The nanobody covers a surface of a bacterial WxcM-like domain-containing protein where hydrophobic strand residues lie among polar and charged loops, beside the N-terminus.

Target sequence: MKPIPKHSDERGFLIEFLREDENILNFKGQVYASTISPGDIRGNHYHNEKTEIFCVLKGKLKVLIQNINSNKVDEFILDGNKEDLDRLLVPPKFAHTFTNIGNEEVILLAWGNKVHNHEDPDQYEFIIKKQ

Starting nanobody sequence: QVQLVETGGGSVQAGDSLTLSCAASERIDSLYFMGWYRQVPGKEREPVAALFISQGSINYADSVEGRFTISRDNAKNTMYLRMSSLKPEDTAVYYCAAIKEEPGGGPTNYWGQGTQVTVSS

In silico complex, binder last:
């Protein structure tokens, strides 16, 4: 996972999640934020074409990732309390599920390279069996 | 832009081996991900083997684990898929894929043109 530095002081922190170094006109997709209450689960799907990058700004999130053609489940922890925040990439045809394993609300930031299209959402249900 | 060129496909007999190559126009260690997907006509493209370069891990589809090996040569900017003990059900077009984080553009998916692998019984 590629880390993002936090720039912290007594008032809070700033992260530079997206920078225009040359040309923002090539932006394709969407950036979104989601909250996850303690014990709640989001995801249980995969995409045929979309790649997403995830970062947790607050709280502690367990992420399960599974190649849809494999029974192997990989586990990752995204922790908003780290000094440098991890980013987790999920490529096409990998199912993913997010569980808030902490006692505070998780703030999840995501960047996907395809905008959600209501008529062709590129989202397919896949329930990852825990453990 | 990342350009991907697959080579090494062909026709072989069941039990034979083939090695596919994917030459990238950029350094592999600057990418998030490289992998192999395959497609049988009339079906969806499916993941076969993956290098999670930024995460430092390798993944295989269950149907190929133990028979296929993904690897890379950073000096040649080339990813490989060594396929042994080939079966007729491995017949497909094999695509190389890469994912790069573009400055200001986020993740971008790149695909090669594909190479045909045909396995006769």
């Amino acid at each position: 996972m590629k880390p993002i530095p936090k720039h912290s002081d007594e008032r809070g922190f700033l992260i530079e999640f997206l920078r225009e170094d040359e040309n923002i006109l090539n932006f394709k997709g969407q950036v979104y934020a989601s909250t996850i209450s303690p014990g709640d689960i989001r995801g249980n799907h995969y995409h045929n074409e979309k790649t997403e990058i995830f970062c947790v700004l607050k709280g502690k999130l367990k992420v399960l990732i599974q190649n849809i053609n494999s029974n192997k489940v990989d586990e990752f922890i995204l922790d908003g309390n780290k000094e440098d925040l991890d980013r987790l990439l999920v490529p096409p045809k990998f199912a993913h599920t997010f569980t808030n394993i902490g006692n505070e609300e998780v703030i999840l930031l995501a960047w996907g390279n395809k905008v959600h299209n209501h008529e062709d959402p590129d989202q397919y249900e896949f329930i990852i069996k825990k453990q | 832009q990342v350009q991907l060129v697959e080579t090494g496909g062909g026709s072989v007999q069941a039990g034979d081996s083939l090695t596919l190559s994917c030459a990238a126009s950029e350094r592999i260690d600057s990418l998030y991900f490289m992998g192999w997907y395959r497609q049988v006509p009339g079906k969806e493209r499916e993941p076969v083997a993956a290098l999670f370069i930024s995460q430092g891990s390798i993944n295989y589809a269950d149907s190929v684990e133990g028979r296929f090996t993904i690897s890379r040569d950073n000096a040649k900017n080339t990813m490989y898929l060594r396929m042994s003990s080939l079966k007729p059900e491995d017949t497909a077009v094999y695509y190389c894929a890469a994912i790069k984080e573009e400055p200001g553009g986020g993740p971008t998916n790149y695909w090669g043109q594909g190479t045909q692998v045909t396995v006769s019984s």

Every structure and effect described here is a computed prediction, and none rests on a binding measurement. Each mutant is compared with the parent sequence, the best design up to that point, and its edits are dropped unless stated otherwise. Edited positions belong to the nanobody, and the residues they contact belong to the target.

The first mutant carries I to L at position 99 and G to K at position 104, both in CDR3. I99 rests against target T51, L89 and P91, while G104 shares a backbone hydrogen bond with R19. Predicted binding is greatly reduced, and no reliable binding mode emerges. Either leucine's different branching or lysine's bulk and charge could be responsible.

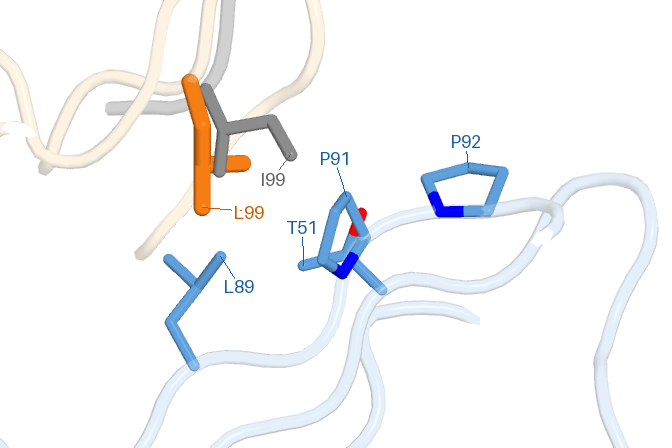
I to L at position 99 near target T51, L89 and P91, with the old side chain gray, the new one orange and target residues blue. Here and below, any dashes link polar atoms that lie close in one sampled model; some don't hold up in repeat predictions, and the text doesn't count them.

The next mutant combines A to P at position 50 (CDR2) with N to Y at position 109 (CDR3). A50 grazes target F94, and N109 hydrogen bonds to T51, N113 and the E49 backbone. The predicted effect is strongly negative, leaving the nanobody's placement uncertain. Proline may distort the backbone, and tyrosine may overfill a polar site.

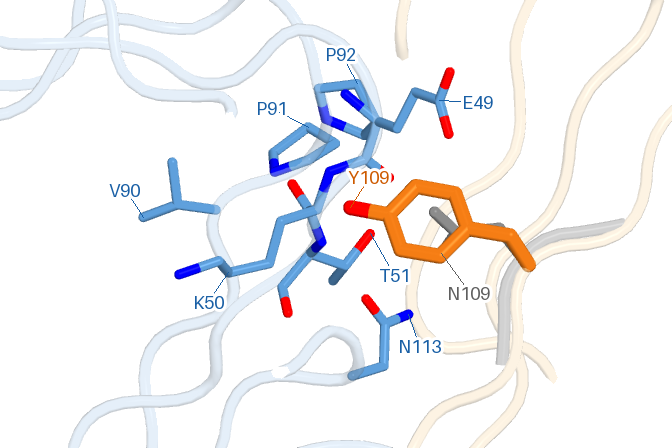
N to Y at position 109, overlaid on the parent pose near target E49, T51 and N113.

N to L at position 59 (CDR2) accompanies G to S at position 105 (CDR3). N59 hydrogen bonds to target N67 and lies against F94, while G105 skims F27 and W111. This mutant is predicted to bind far worse and yields no dependable complex, possibly because leucine's side chain cannot hydrogen bond.

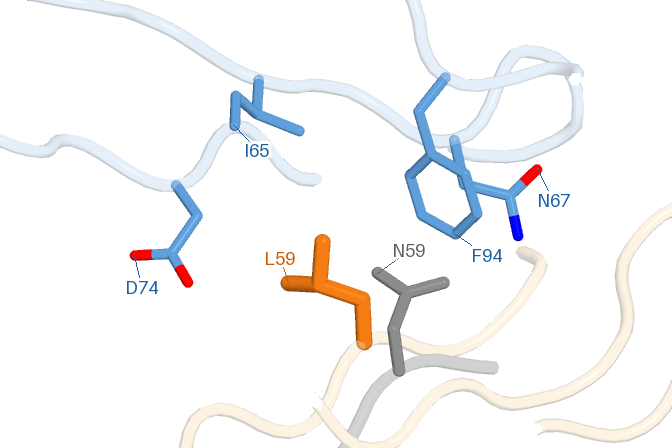
N to L at position 59 near target N67 and F94.

Within CDR3, P to T at position 103 joins G to N at position 104. P103 has no persistent partner, and G104 bonds to the target R19 backbone. Predicted binding is essentially unchanged. T103 brushes D21, and N104 brushes L18, R19 and W111. The R19 bond disappears, as does a backbone bond between nanobody S54 and target M1, suggesting that neither is essential.

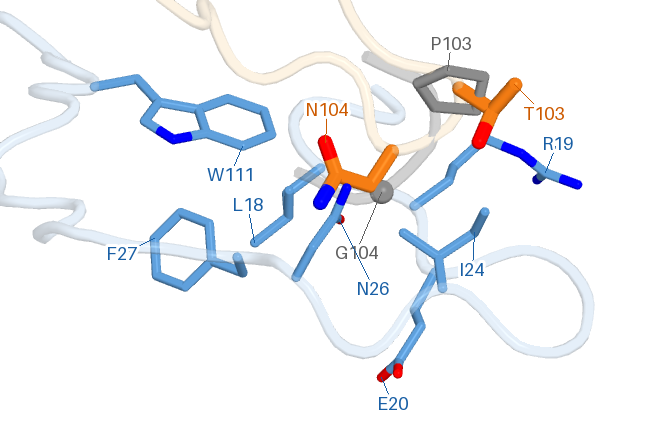
P to T at position 103 and G to N at position 104 near target L18, R19 and W111.

Another mutant pairs I to T at position 99 with E to Y at position 101. I99 covers target T51, L89 and P91, and E101 forms a salt bridge with R87. The pair is predicted to be highly deleterious. No reliable interface results, plausibly because both hydrophobic surface and a complementary charge are removed.

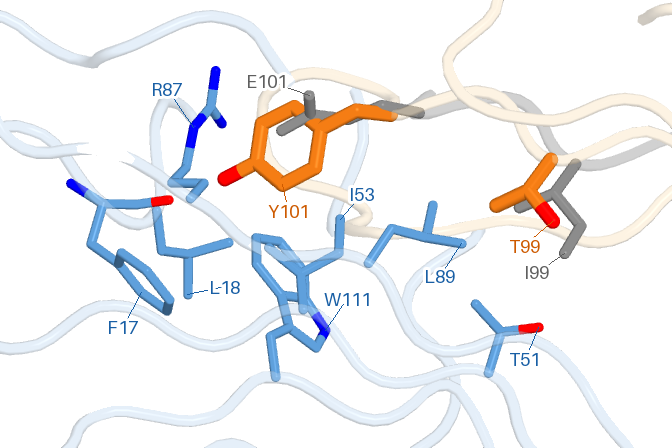
I to T at position 99 and E to Y at position 101 near target T51, R87 and L89.

S to R at position 57 (CDR2) and P to N at position 103 replace residues without lasting target contacts. Predicted binding is improved, and this mutant becomes the parent sequence. R57 forms a salt bridge with target D74 and leans on F76, while N103 finds no steady partner. The arginine contacts probably explain the gain, even though nanobody Y32 loses contact with target I53 and its hydrogen bond to R87.

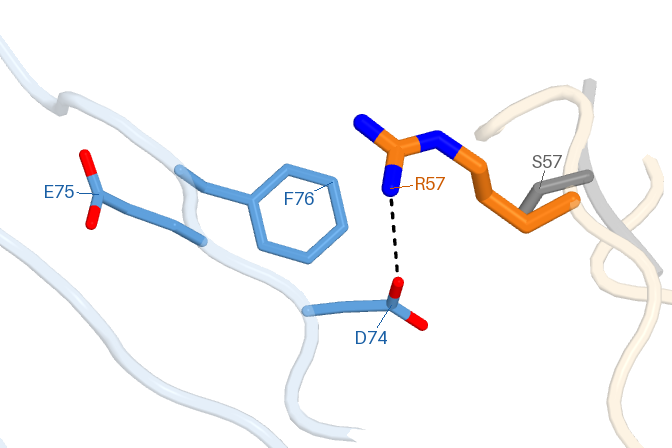
S to R at position 57 near target D74 and F76.

R to W at position 57 and I to K at position 99 alter the contact with target D74 and F76 and that with T51, L89 and P91, respectively. The edits are expected to hurt severely, and no clear docking arrangement is found. Likely costs are the missing salt bridge and a charge placed against largely nonpolar surface.

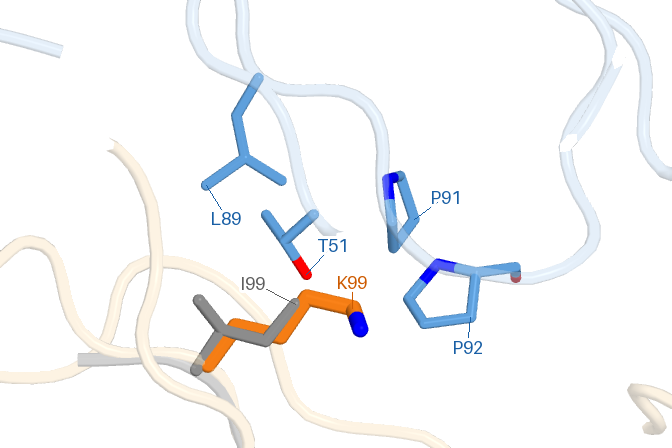
I to K at position 99, overlaid on the parent pose near target T51, L89 and P91.

Q to S at position 55 (CDR2) comes with N to S at position 109. Q55 touches target L88 and bonds to the L89 backbone, while N109 bonds to E49, T51 and N113. Predicted binding is sharply reduced, with no trustworthy geometry. Serine may be too short to reach either set of partners.

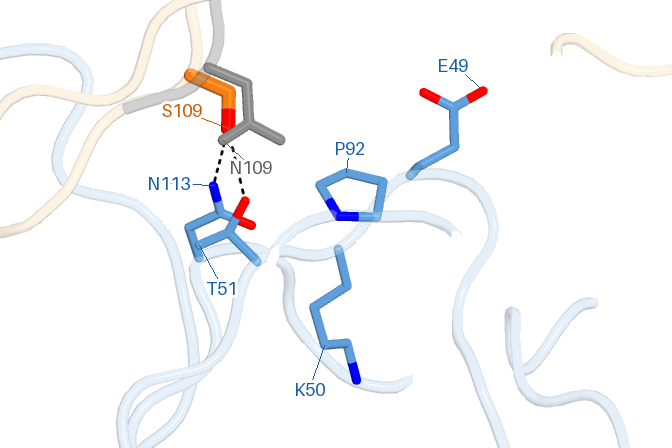
N to S at position 109 near target E49, T51 and N113.

F to Y at position 33 (CDR1) is combined with R to M at position 57. F33 sits on target P91, and R57 engages D74 and F76. The mutant is predicted to bind worse. Y33 retains P91 and M57 touches both D74 and F76, so the lost salt bridge is the likelier cause.

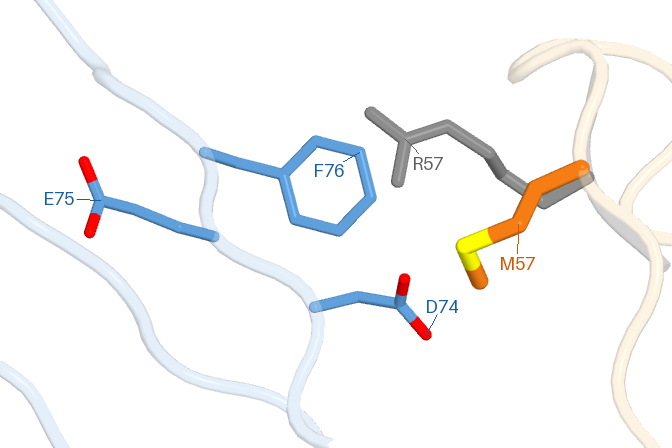
R to M at position 57 near target D74 and F76.

F to S at position 33 and F to N at position 52 (CDR2) replace rings that meet target P91, with F52 also reaching F94. The predicted effect is strongly negative, and the complex is poorly defined. Small polar side chains probably leave this hydrophobic patch uncovered.

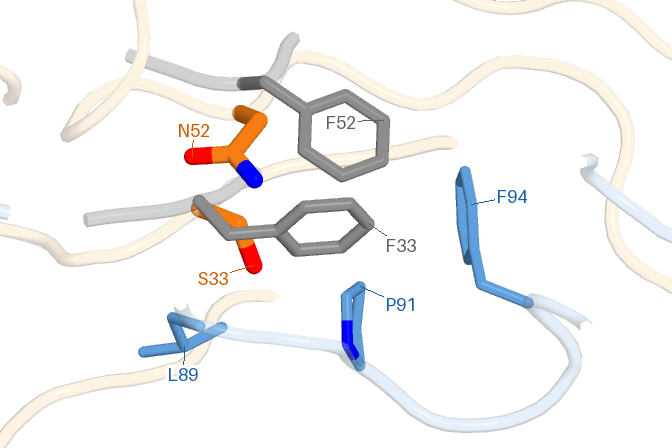
F to S at position 33 and F to N at position 52 near target L89, P91 and F94.

Next come I to F at position 99 and N to R at position 109. Both original residues contact target T51, with I99 also meeting L89 and P91, and N109 meeting E49 and N113. The mutant is predicted to bind far worse and cannot be placed reliably. The larger side chains may crowd the space around T51.

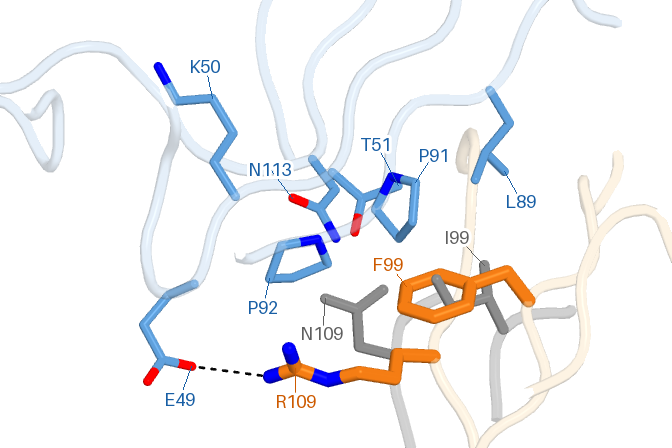
I to F at position 99 and N to R at position 109 near target T51, P91 and N113.

E to D at position 101 accompanies G to E at position 106. E101 pairs with target R87, while G106 lightly touches L18 and W111. The combination is predicted to be highly deleterious and gives no convincing binding mode. Aspartate may fall short of R87, or glutamate may fit poorly beside nonpolar residues.

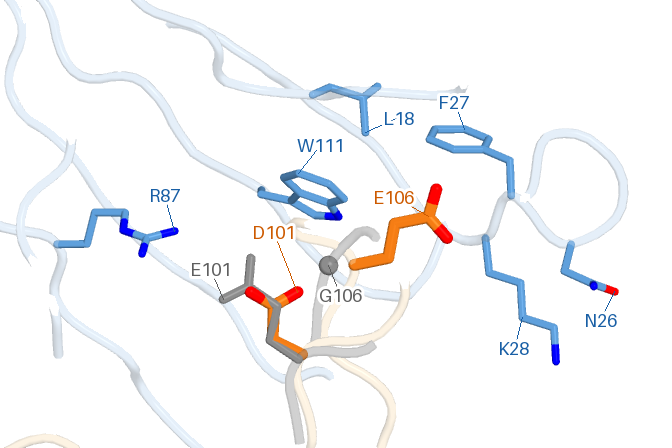
E to D at position 101 and G to E at position 106 near target L18, R87 and W111.

Q to I at position 55 is paired with T to N at position 108 (CDR3). Q55 contacts target L88 and the L89 backbone, and T108 grazes N113. Predicted binding is reduced. I55 lies against F76 instead, while N108 remains marginal, suggesting that the lost backbone hydrogen bond matters.

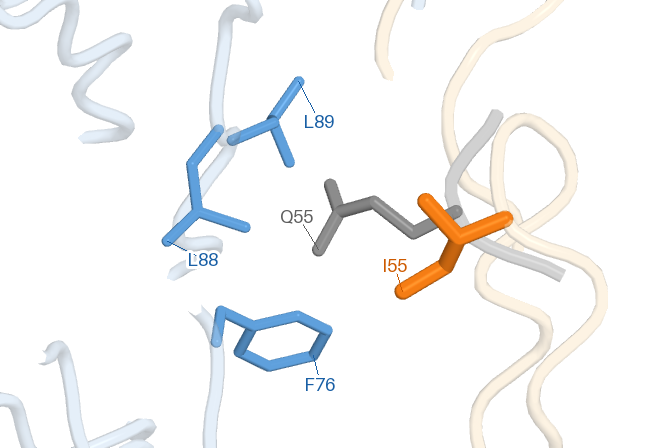
Q to I at position 55 near target F76, L88 and L89.

G to S at position 106 joins N to S at position 109. G106 skims target L18 and W111, and N109 bonds to E49, T51 and N113. These edits are expected to hurt greatly, and the interface is unresolved. The earlier mutant containing S109 fares similarly, which implicates that edit without isolating it.

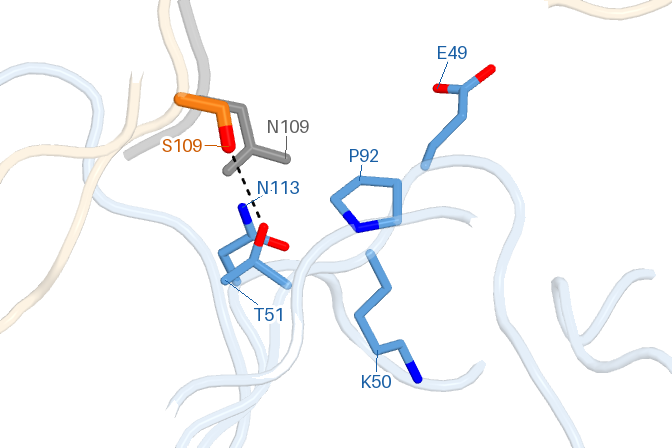
N to S at position 109 beside target E49, T51 and N113.

Y to L at position 32 (CDR1) comes with F to W at position 52. Y32 touches target M1 and L89, and F52 covers P91 and F94. The predicted effect is positive, and both edits enter the parent sequence. L32 keeps the same partners, while W52 adds packing against L89 and a hydrogen bond to its backbone. The indole, larger than phenylalanine's ring and bearing an NH donor, plausibly supplies the gain.

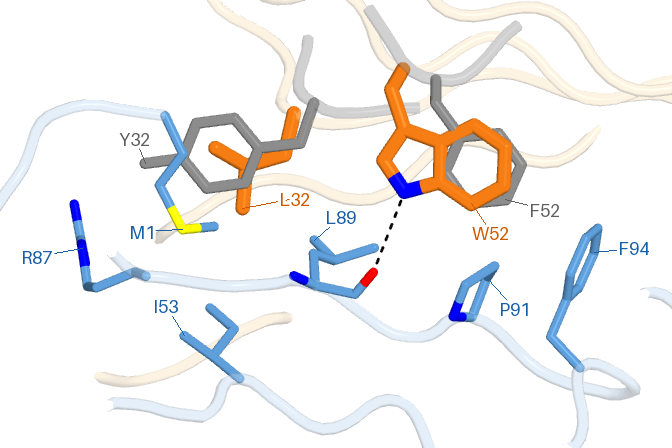
Y to L at position 32 and F to W at position 52 near target M1, L89, P91 and F94.

L to D at position 32 is combined with G to F at position 104. L32 contacts target M1 and L89, whereas G104 only brushes L18, R19, I24 and W111. The mutant is predicted to bind better and becomes the parent sequence. D32 retains only M1, but F104 nestles among K2, P3, I4, P5, F17 and R87, and its backbone bonds to W111. Filling this site probably outweighs any packing lost at position 32.

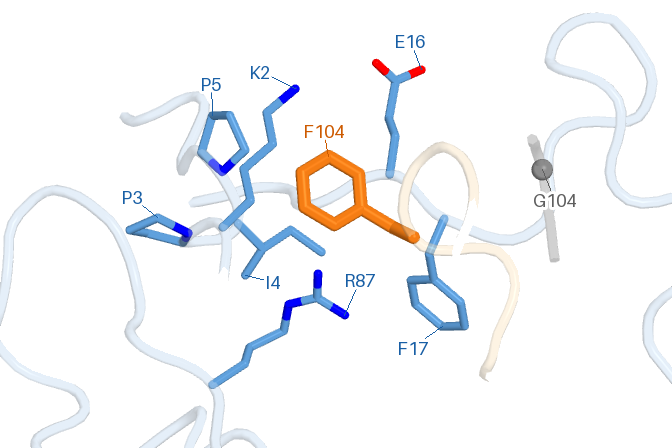
G to F at position 104 near target P3, I4, P5 and F17, with the old nanobody overlaid on the new pose.

R to S at position 57 and F to R at position 104 change the partner of target D74 and F76 and the ring beside the target's N-terminal residues. Predicted binding is reduced. S57 has no stable contact. R104 bonds to the E16 backbone, keeps the W111 bond and forms a salt bridge with E22, but approaches the like-charged R19. The new polar contacts apparently cannot offset the losses at the two sites.

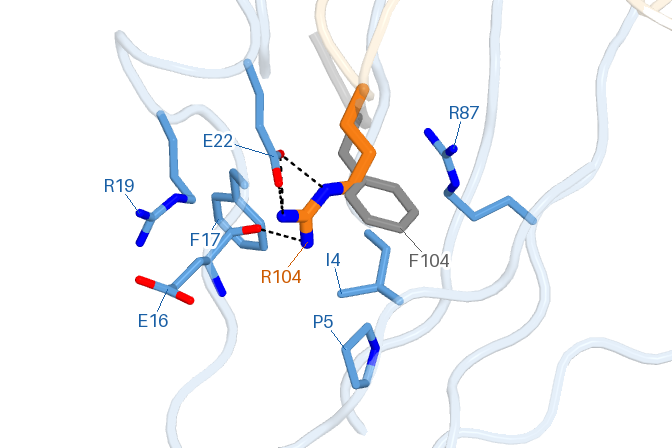
F to R at position 104 near target E16, R19 and E22.

W to L at position 52 accompanies N to K at position 103. W52 bonds to the target L89 backbone and covers P91 and F94, while N103 now bonds to the E22 backbone. The mutant is predicted to bind far worse. L52 still meets P91 and F94, and K103 merely grazes E22 and I24. Losing both hydrogen bonds, along with some packing by nanobody F33 and A50, may explain the drop.

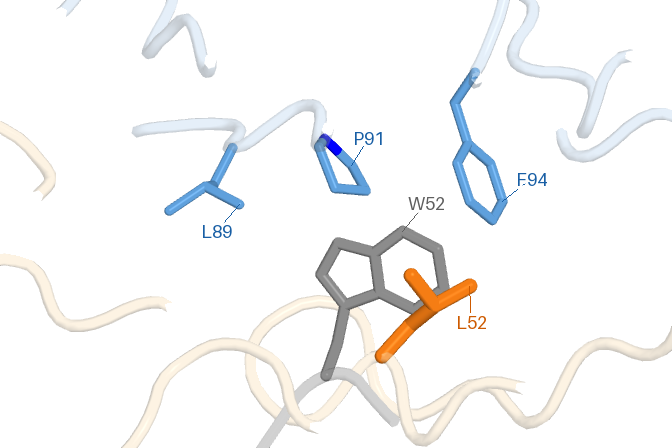
W to L at position 52 near target L89, P91 and F94.

The best design overall carries D32, W52, R57, N103 and F104, and is predicted to bind far better than the starting nanobody, with a confidently modelled interface.

Final nanobody sequence: QVQLVETGGGSVQAGDSLTLSCAASERIDSLDFMGWYRQVPGKEREPVAALWISQGRINYADSVEGRFTISRDNAKNTMYLRMSSLKPEDTAVYYCAAIKEENFGGPTNYWGQGTQVTVSS

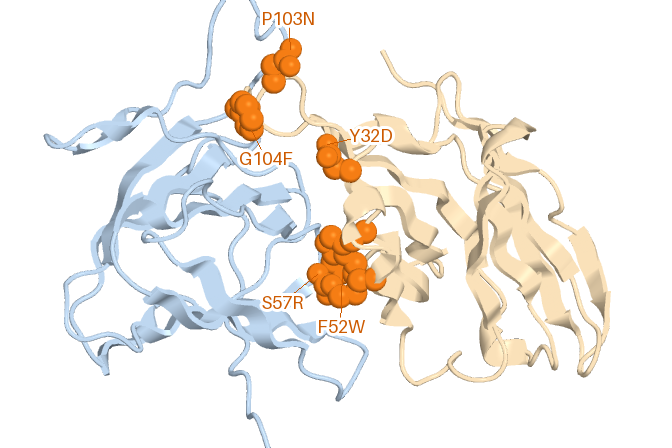
The final complex, with the target pale blue, the nanobody pale orange and side chains that differ from the start as orange spheres.

The predictions favor hydrophobic coverage of target L89, P91 and F94 by nanobody F33, W52 and I99, with the tryptophan also donating a hydrogen bond. They favor an aromatic ring at position 104 against the target's N-terminal segment, arginine at 57 opposite D74, glutamate at 101 opposite R87, and asparagine at 103 and 109 for hydrogen bonding. Framework residues Y37, R45, E46, P47 and D62 contact the target loops around N69 and K93 but remain untested. Because the edits come in pairs, individual preferences are inferences. On that basis, the predictions argue against replacing I99 or N109, removing the rings at 33, 52 or 104, giving up either salt bridge, or adding side chains at G105 and G106.